Target, a winged helix-turn-helix domain-containing protein from Anaerolineae: MNNEQSHSATPLRLIDRDLYLNGSEQPIRLRPLETRLLTTLLRYSNQTVSRATLMREVWQTDFLDDTRTLDVHIHWLRQKIEEDPNRPRRLVTIKGVGYCLVLDGQRRKGNR

Starting antibody Fv: VH: EVQLVESGGGLVQPGGSLRLSCAASEFIFSSDFMSWVRQAPGKGLEWVSVIMNNIIEAYADSVKGRFTISRDSSKNTLYLQMNSLRAEDTAVYYCAREVGPFVPVYWGQGTLVTVSS VL: DIQMTQPPSPLFASVGDRVTITCRASQSIGSFLAWYQQKPGKAPKLLIYKASTLQSGVPSRFSGSGSETEFTLTISSLQPDDFATYYCQQSFDFPLTFGQGTKVEIK

This is the structural model for those sequences.
């Protein structure tokens, strides 16, 4: 029996601004807006979150003419959470819509 | 509107422990943020802790390593386990549900914790 | 930690006065600022979030303004029900922090 088959379906833990990946004891320190972005994406895990929703909830702005700060923060977050930031597996782009944080076994609302 | 009722407060000696409970009148989804905020007698508000799902926790520096936030979804209840209590932990403890990013909106009426020799 | 500073209490006012309460953040917090009202023996009540958005059910005489480091709560015409303590709270970063409160008292 190997330990990997008994791991939790939720390998991410975020304690304050310290991110723990895959049961690692070495945290990755997030910036404040990276923490807010990841927190919002976790709240909607496995669902597509529109760029407009992310700008409103993370940056608290209805000004949507320029959302490049979102793209920069997605890039920074991928550097921290992806094995290969150029081939994202956790934080994926939904072209023309927004982003989705993919978590195995994680369900939105009312865990069954 | 969600109603929240705290319980478990009381008198305890320094170094002691208490567990606070917060019962919600409506089902609280695992993706909802629940928090504890305290207020020492005659003083201002101090955020203590927040939890979302089994993924996110955060704590004020003054309570890290001593307090643990948790929830039992089967009982629709939020908990605060308080260990190694100190006189400065004396306060009314409110539980709250957050709507939107990190803003406590629905508050209980509080439970008093007194830490005294 | 982001420190939130409110002016010294109490602030004395009369019914009908325009009351302005300020709140300053130790670093930029964008518009991640909320205002709460608290009366003795009661839980706080949310008035304003996102610096300027009025919470549902809050009278329109309350308004909020500001961004980055300096914020203002305004009561356009003080009512008897408005004598209370007011707290600002930053919602930008953990730990979430409150100002020390500003008590509005009858003159």

The site spanned a target strand (Leu12 to Ile15), the adjoining Asp16, a helix carrying Arg36, Thr39, Leu42 and Arg43, and the loop at Gln60. Heavy-chain CDR-H2 paired with the strand through backbone hydrogen bonds, while the light chain lay against Arg36 and Gln60. Numbering is sequential along each chain, and residues without a chain label are the target's. All structures and effects on binding were computed, and none was tested experimentally. Each design was compared with its parent, the best design up to that point.

Design 1 made light-chain F92L in CDR-L3, replacing a ring that rested on Pro32 and Leu33. The modelled interaction was essentially unchanged, and the parent stayed. The leucine only grazed Arg36, suggesting that the ring's packing was dispensable.

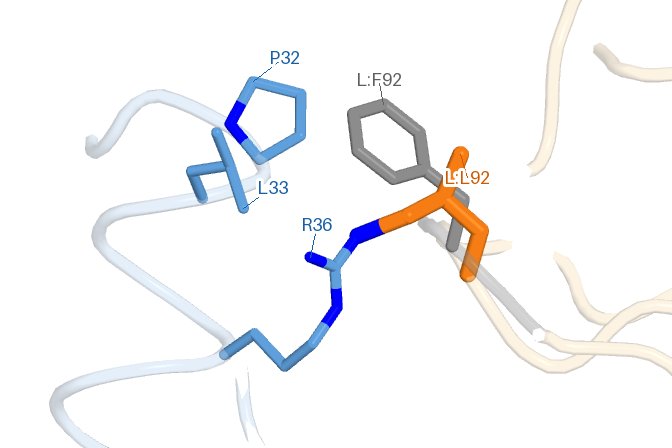
Light-chain F92L near Pro32, Leu33 and Arg36, with the old side chain gray, the new one orange and target residues blue. These views use one predicted model apiece and draw its polar contacts as dashes; some don't hold up in repeat predictions, and the text doesn't count them.

Design 2 combined heavy-chain S31Y and G100D, both at positions skimming Arg43, with light-chain K50Y and F94Y, whose old residues lay against Gln60 and Asp16 respectively. By the score it was level with the parent, which was kept. Heavy-chain Asp100 formed a salt bridge with Arg43 and light-chain Tyr50 still met Gln60, but packing on Asp16 and Pro32 was lost. Gains and losses may have cancelled.

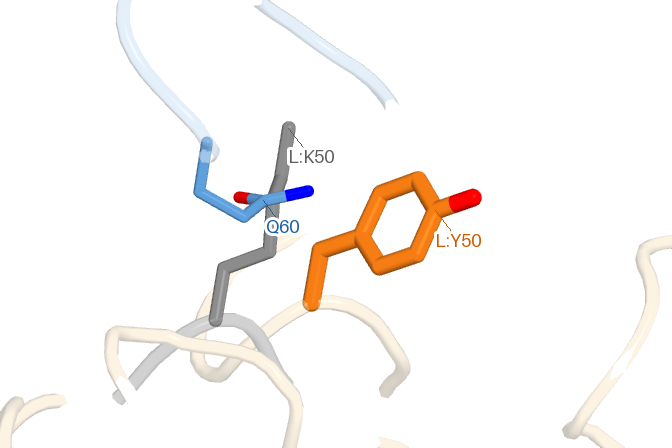
Light-chain K50Y beside Gln60.

Design 3 tested light-chain S31F in CDR-L1, where the serine brushed Gln60. This made no real difference to the score and was not kept. The ring hardly reached Gln60 either, so its bulk probably added little contact surface.

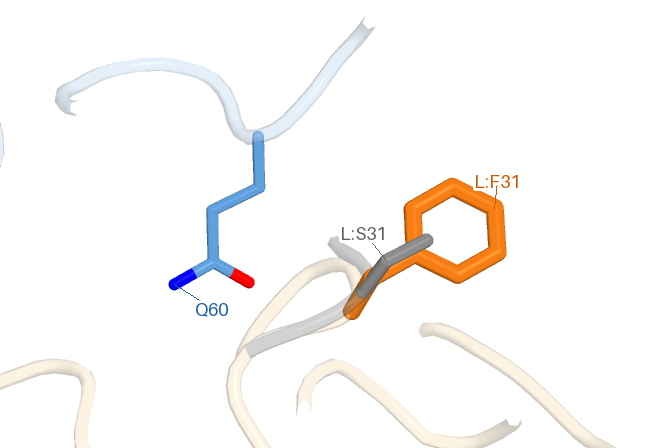
Light-chain S31F near Gln60.

Design 4 carried heavy-chain S31N, N54G and P101G with light-chain F94L. The old heavy-chain residues lightly touched Arg43, Arg13, and Arg36 and target Glu57, respectively, and the phenylalanine leaned on Asp16. The modelled interaction got weaker, so the parent remained. Heavy-chain Asn31 hydrogen-bonded to the Arg43 backbone, but the leucine scarcely reached Asp16 and heavy-chain Phe33 came off Thr39. The new glycines may also have loosened their loops.

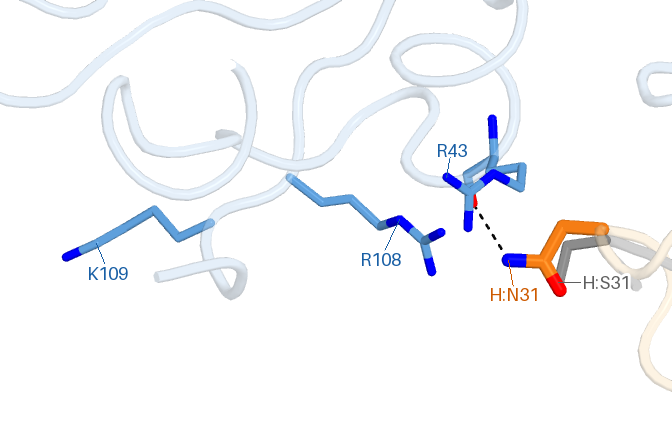
Heavy-chain S31N with Arg43, Arg108 and Lys109.

Design 5 paired light-chain F32Q and F92L. The first ring had covered Leu33, Arg36 and Val58 through Gln60, and the second Pro32 and Leu33. The modelled interaction got stronger, and this became the parent. Light-chain Gln32 hydrogen-bonded to Gln60, the leucine settled against Arg36 with a backbone hydrogen bond, and light-chain Asp93 moved its salt bridge from Arg17 to Arg36. Since F92L alone had been neutral, the gain likely required the glutamine, whose amide suited this polar patch.

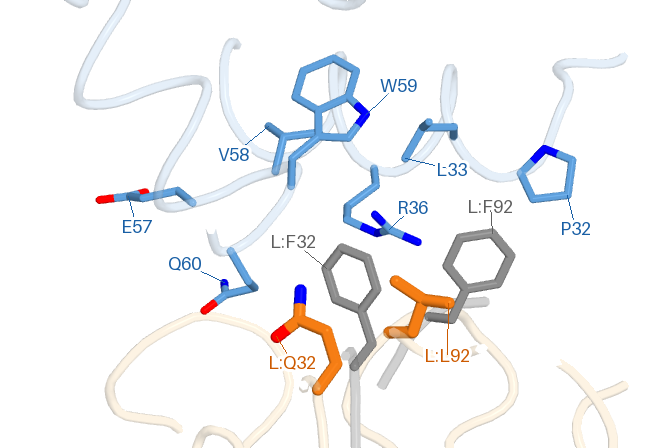
Light-chain F32Q and F92L with Pro32, Leu33, Arg36 and Gln60.

Design 6 brought together heavy-chain F33M, I56V and E57D and light-chain L92F. In that order, the old residues had contacted Thr39 and Arg43, Thr39 and Leu42, Arg13 and the strand backbone, and Arg36. It was far inferior by the score and was dropped. The aspartate kept the Arg13 salt bridge, but the pose shifted, the valine moved to Leu14, and light-chain Asp93 lost Arg36. Shorter CDR-H2 side chains may have fitted less well, though no change was isolated.

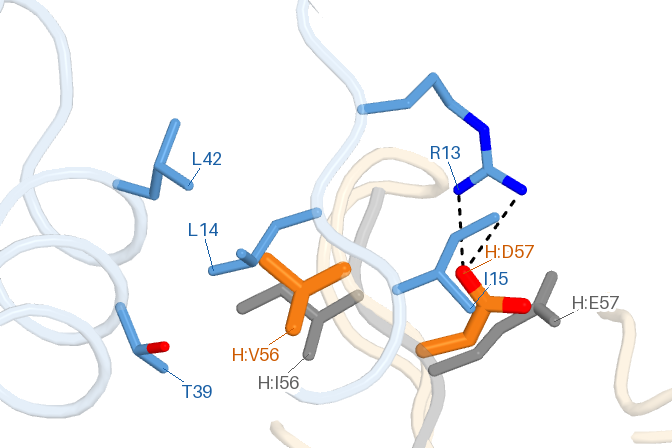
Heavy-chain E57D and I56V with Arg13, Leu14, Thr39 and Leu42.

Design 7 introduced heavy-chain S31N, M52F and P101N with light-chain S31F. The methionine had sat on Leu42 and the proline on Arg43, while neither serine made firm contact. The design proved superior by the score, and all four changes were carried forward. Heavy-chain Phe52 lay against Arg43, heavy-chain Glu57 added packing on Ile15, and the other new residues made little or no contact. An aromatic face can pack well against arginine, making M52F a plausible but unconfirmed source of the gain.

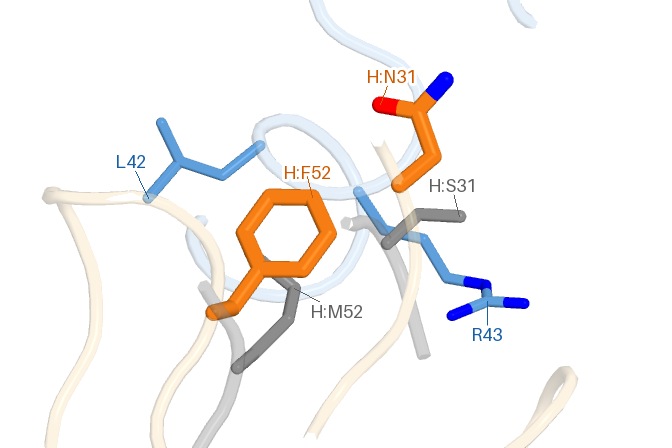
Heavy-chain M52F and S31N with Leu42 and Arg43.

Design 8 made heavy-chain E57T and A58Y in CDR-H2. The glutamate had bridged to Arg13, touched Ile15 and bonded to the strand backbone, and the alanine had just reached Asp16. The modelled interaction became much weaker, and the parent stood. The backbone bonds survived, and the tyrosine met Asp16 and Thr35 and hydrogen-bonded to Thr39. The lost Arg13 salt bridge and Ile15 contact may have outweighed these additions, or the tyrosine may have crowded the site.

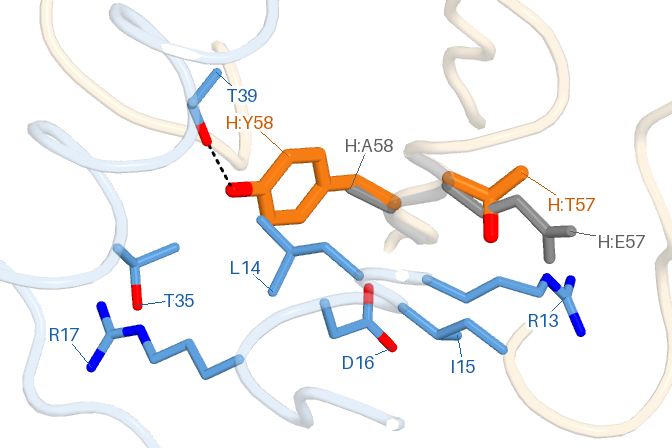
Heavy-chain E57T and A58Y with Arg13, Ile15, Asp16, Thr35 and Thr39.

Design 9 combined heavy-chain E57W, at the partner of Arg13, with light-chain L92Y, where the leucine lay on Arg36 and Gln60. It fell far below the parent by the score and was discarded. The tryptophan packed against Arg13 but could not pair with its charge, and the tyrosine turned to Pro32 and Leu33. As in design 6, which also altered both positions, the pose moved and the Arg36 salt bridge broke, so either change could have been responsible.

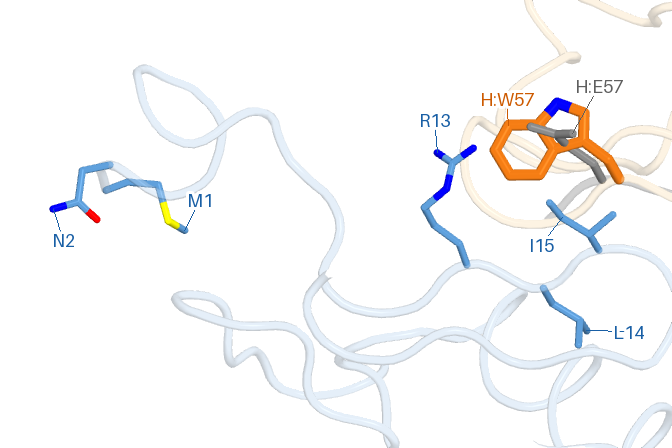
Heavy-chain E57W with Arg13, Leu14 and Ile15.

Design 10 tested light-chain S91A, at a serine that had no stable target contact in this parent. The modelled interaction held steady, and the change was not adopted. The alanine made no lasting contact either, so the hydroxyl appeared unimportant.

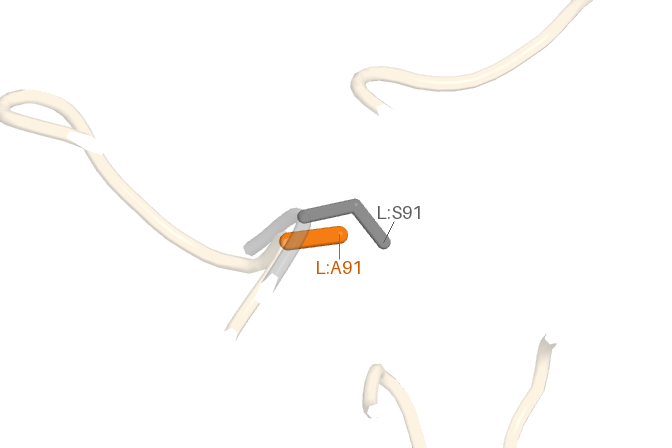
Light-chain S91A, with no target residue close enough to be drawn.

Design 11 carried light-chain F31Y, Q32Y, L92D and D93S. The phenylalanine had skimmed Gln60, the glutamine had hydrogen-bonded to it, the leucine had touched it and Arg36, and the aspartate had bridged to Arg36. The result was a much weaker modelled interaction, leaving the parent in place. Light-chain Asp92 took over the Arg36 salt bridge and bonded to Gln60, while light-chain Tyr32 bonded to the Arg56 backbone. These contacts did not explain the drop, although burying a charge in place of leucine can be costly.

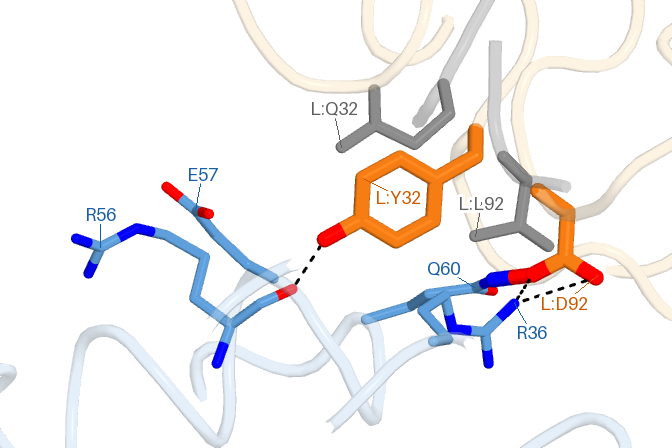
Light-chain Q32Y and L92D with Arg36, Arg56, target Glu57 and Gln60.

Design 12 made heavy-chain F33M and I55A, replacing residues that rested on Arg43 and Leu42 respectively. By the score it was greatly inferior, and it was set aside. The alanine kept the backbone bond to Leu14, but both side-chain contacts disappeared. Lost packing against the helix was the likely cause.

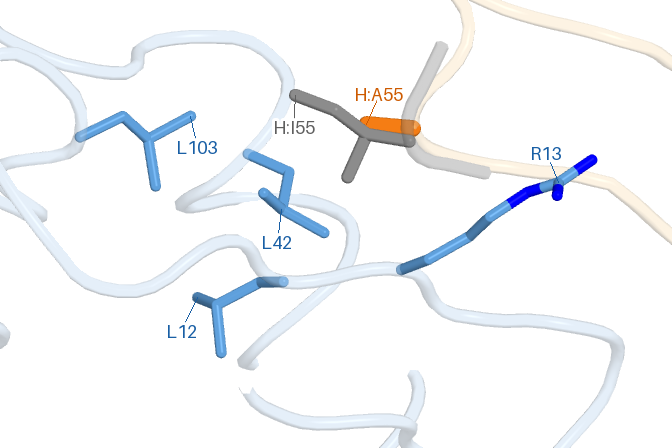
Heavy-chain I55A with Leu12, Arg13, Leu42 and Leu103.

Design 13 joined heavy-chain F33L, I56T and V99K with light-chain D93N. The phenylalanine had touched Arg43, the isoleucine Thr39 and Leu42, and the aspartate Arg36, while the valine had no stable contact. The modelled interaction weakened sharply, and the parent was retained. No reliable pose emerged, so new contacts could not be read. Less hydrophobic packing and more positive charge facing an arginine-rich site were possible causes.

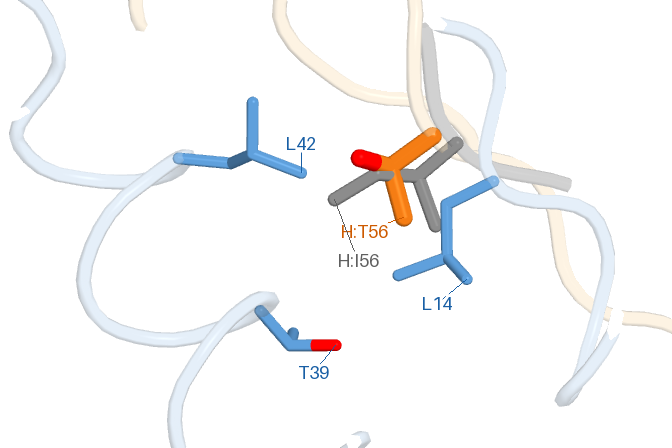
Heavy-chain I56T with Leu14, Thr39 and Leu42.

Design 14 tested heavy-chain P104F in CDR-H3, where the proline had no steady contact with the target. The modelled interaction strengthened, making this the new parent. The phenylalanine also stayed clear of the target, but heavy-chain Glu98 gained a salt bridge with Arg43. The effect was probably indirect, through the shape of the loop.

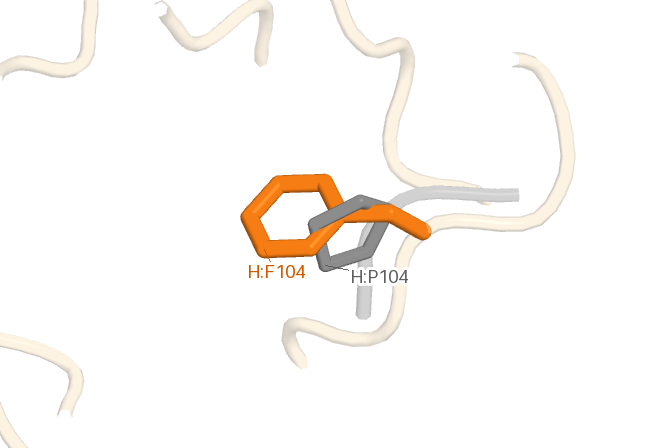
Heavy-chain P104F, with no target residue near enough to be shown.

Design 15 combined heavy-chain E98W and G100L with light-chain I29S and L92Q. The glutamate had bridged to Arg43 and the glycine had grazed it, while the isoleucine had brushed Gln60 and the leucine had lain on Arg36 and Gln60. It scored as far inferior and was not kept. The new leucine packed on Arg43, and the glutamine retained the old contacts and bonded to the backbone of target Glu57. The tryptophan found no partner, so the lost salt bridge likely contributed.

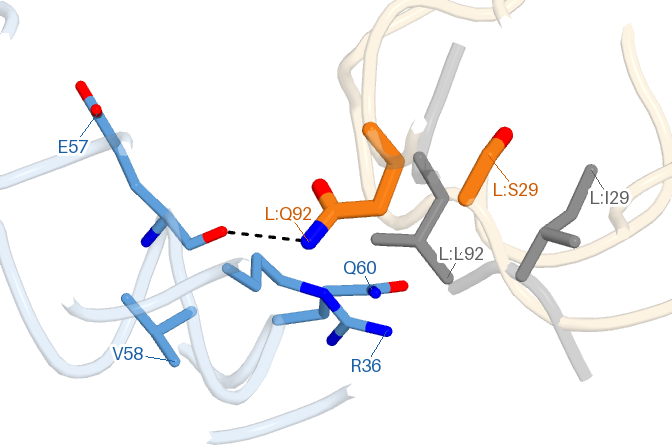
Light-chain L92Q and I29S with Arg36, target Glu57, Val58 and Gln60.

Design 16 carried heavy-chain I55Y, E98H and G100W with light-chain D93N. The isoleucine had sat on Thr10 and Leu42, the glycine had skimmed Arg43, and the two acids had bridged to Arg43 and Arg36. The modelled interaction got weaker, and the parent stayed. The tyrosine packed on Leu42 and Leu103, light-chain Asn93 hydrogen-bonded to Arg36, and heavy-chain Asn101 did so to Arg43. These neutral bonds may not have made up for the lost charge pairs.

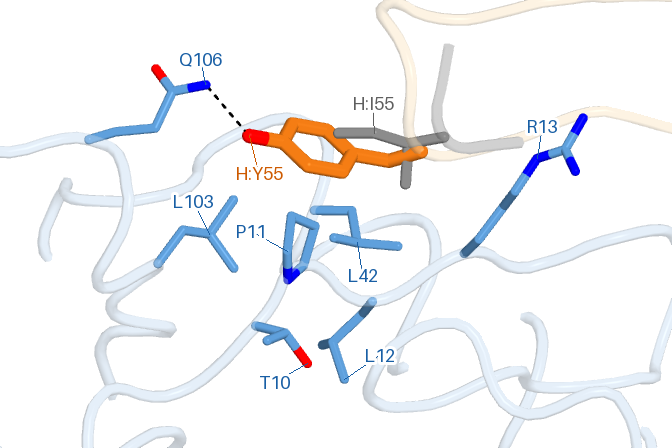
Heavy-chain I55Y with Thr10, Leu12, Leu42 and Leu103.

Design 14 was the best overall, far superior to the start by the score and with a confidently predicted interface. It carried heavy-chain S31N, M52F, P101N and P104F and light-chain S31F, F32Q and F92L.

Final sequence: VH: EVQLVESGGGLVQPGGSLRLSCAASEFIFSNDFMSWVRQAPGKGLEWVSVIFNNIIEAYADSVKGRFTISRDSSKNTLYLQMNSLRAEDTAVYYCAREVGNFVFVYWGQGTLVTVSS VL: DIQMTQPPSPLFASVGDRVTITCRASQSIGFQLAWYQQKPGKAPKLLIYKASTLQSGVPSRFSGSGSETEFTLTISSLQPDDFATYYCQQSLDFPLTFGQGTKVEIK

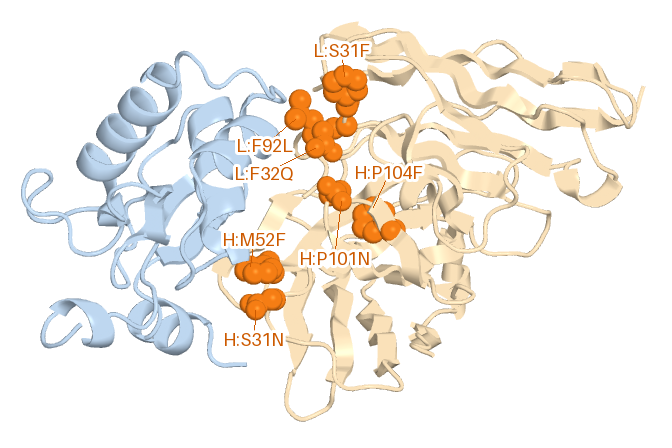
The final complex, with the target pale blue, the binder pale orange and side chains that differ from the start as orange spheres.

The predictions favored a binder that paired CDR-H2 with the target backbone at Leu14 and Asp16 and met the site's arginines with acids: heavy-chain Glu57 for Arg13, heavy-chain Glu98 for Arg43 and light-chain Asp93 for Arg36. Heavy-chain Lys64 complemented Asp16. Along the helix they favored hydrophobic bulk, with heavy-chain Ile55 and Ile56 on Leu42 and heavy-chain Phe33 and Phe52 against Arg43, supported indirectly by heavy-chain Phe104. Near Gln60 and Arg36, they preferred the amide of light-chain Gln32 together with light-chain Leu92.

The changes to avoid, by these predictions, were neutralizing those acids, shortening heavy-chain Glu57 or the isoleucines, replacing heavy-chain Phe33, and returning aromatic rings to light-chain positions 32 and 92. Each appeared only alongside other changes, so the individual costs remained uncertain. Extra hydrogen bonds or packing did not reliably strengthen the modelled interaction when established contacts were given up with them.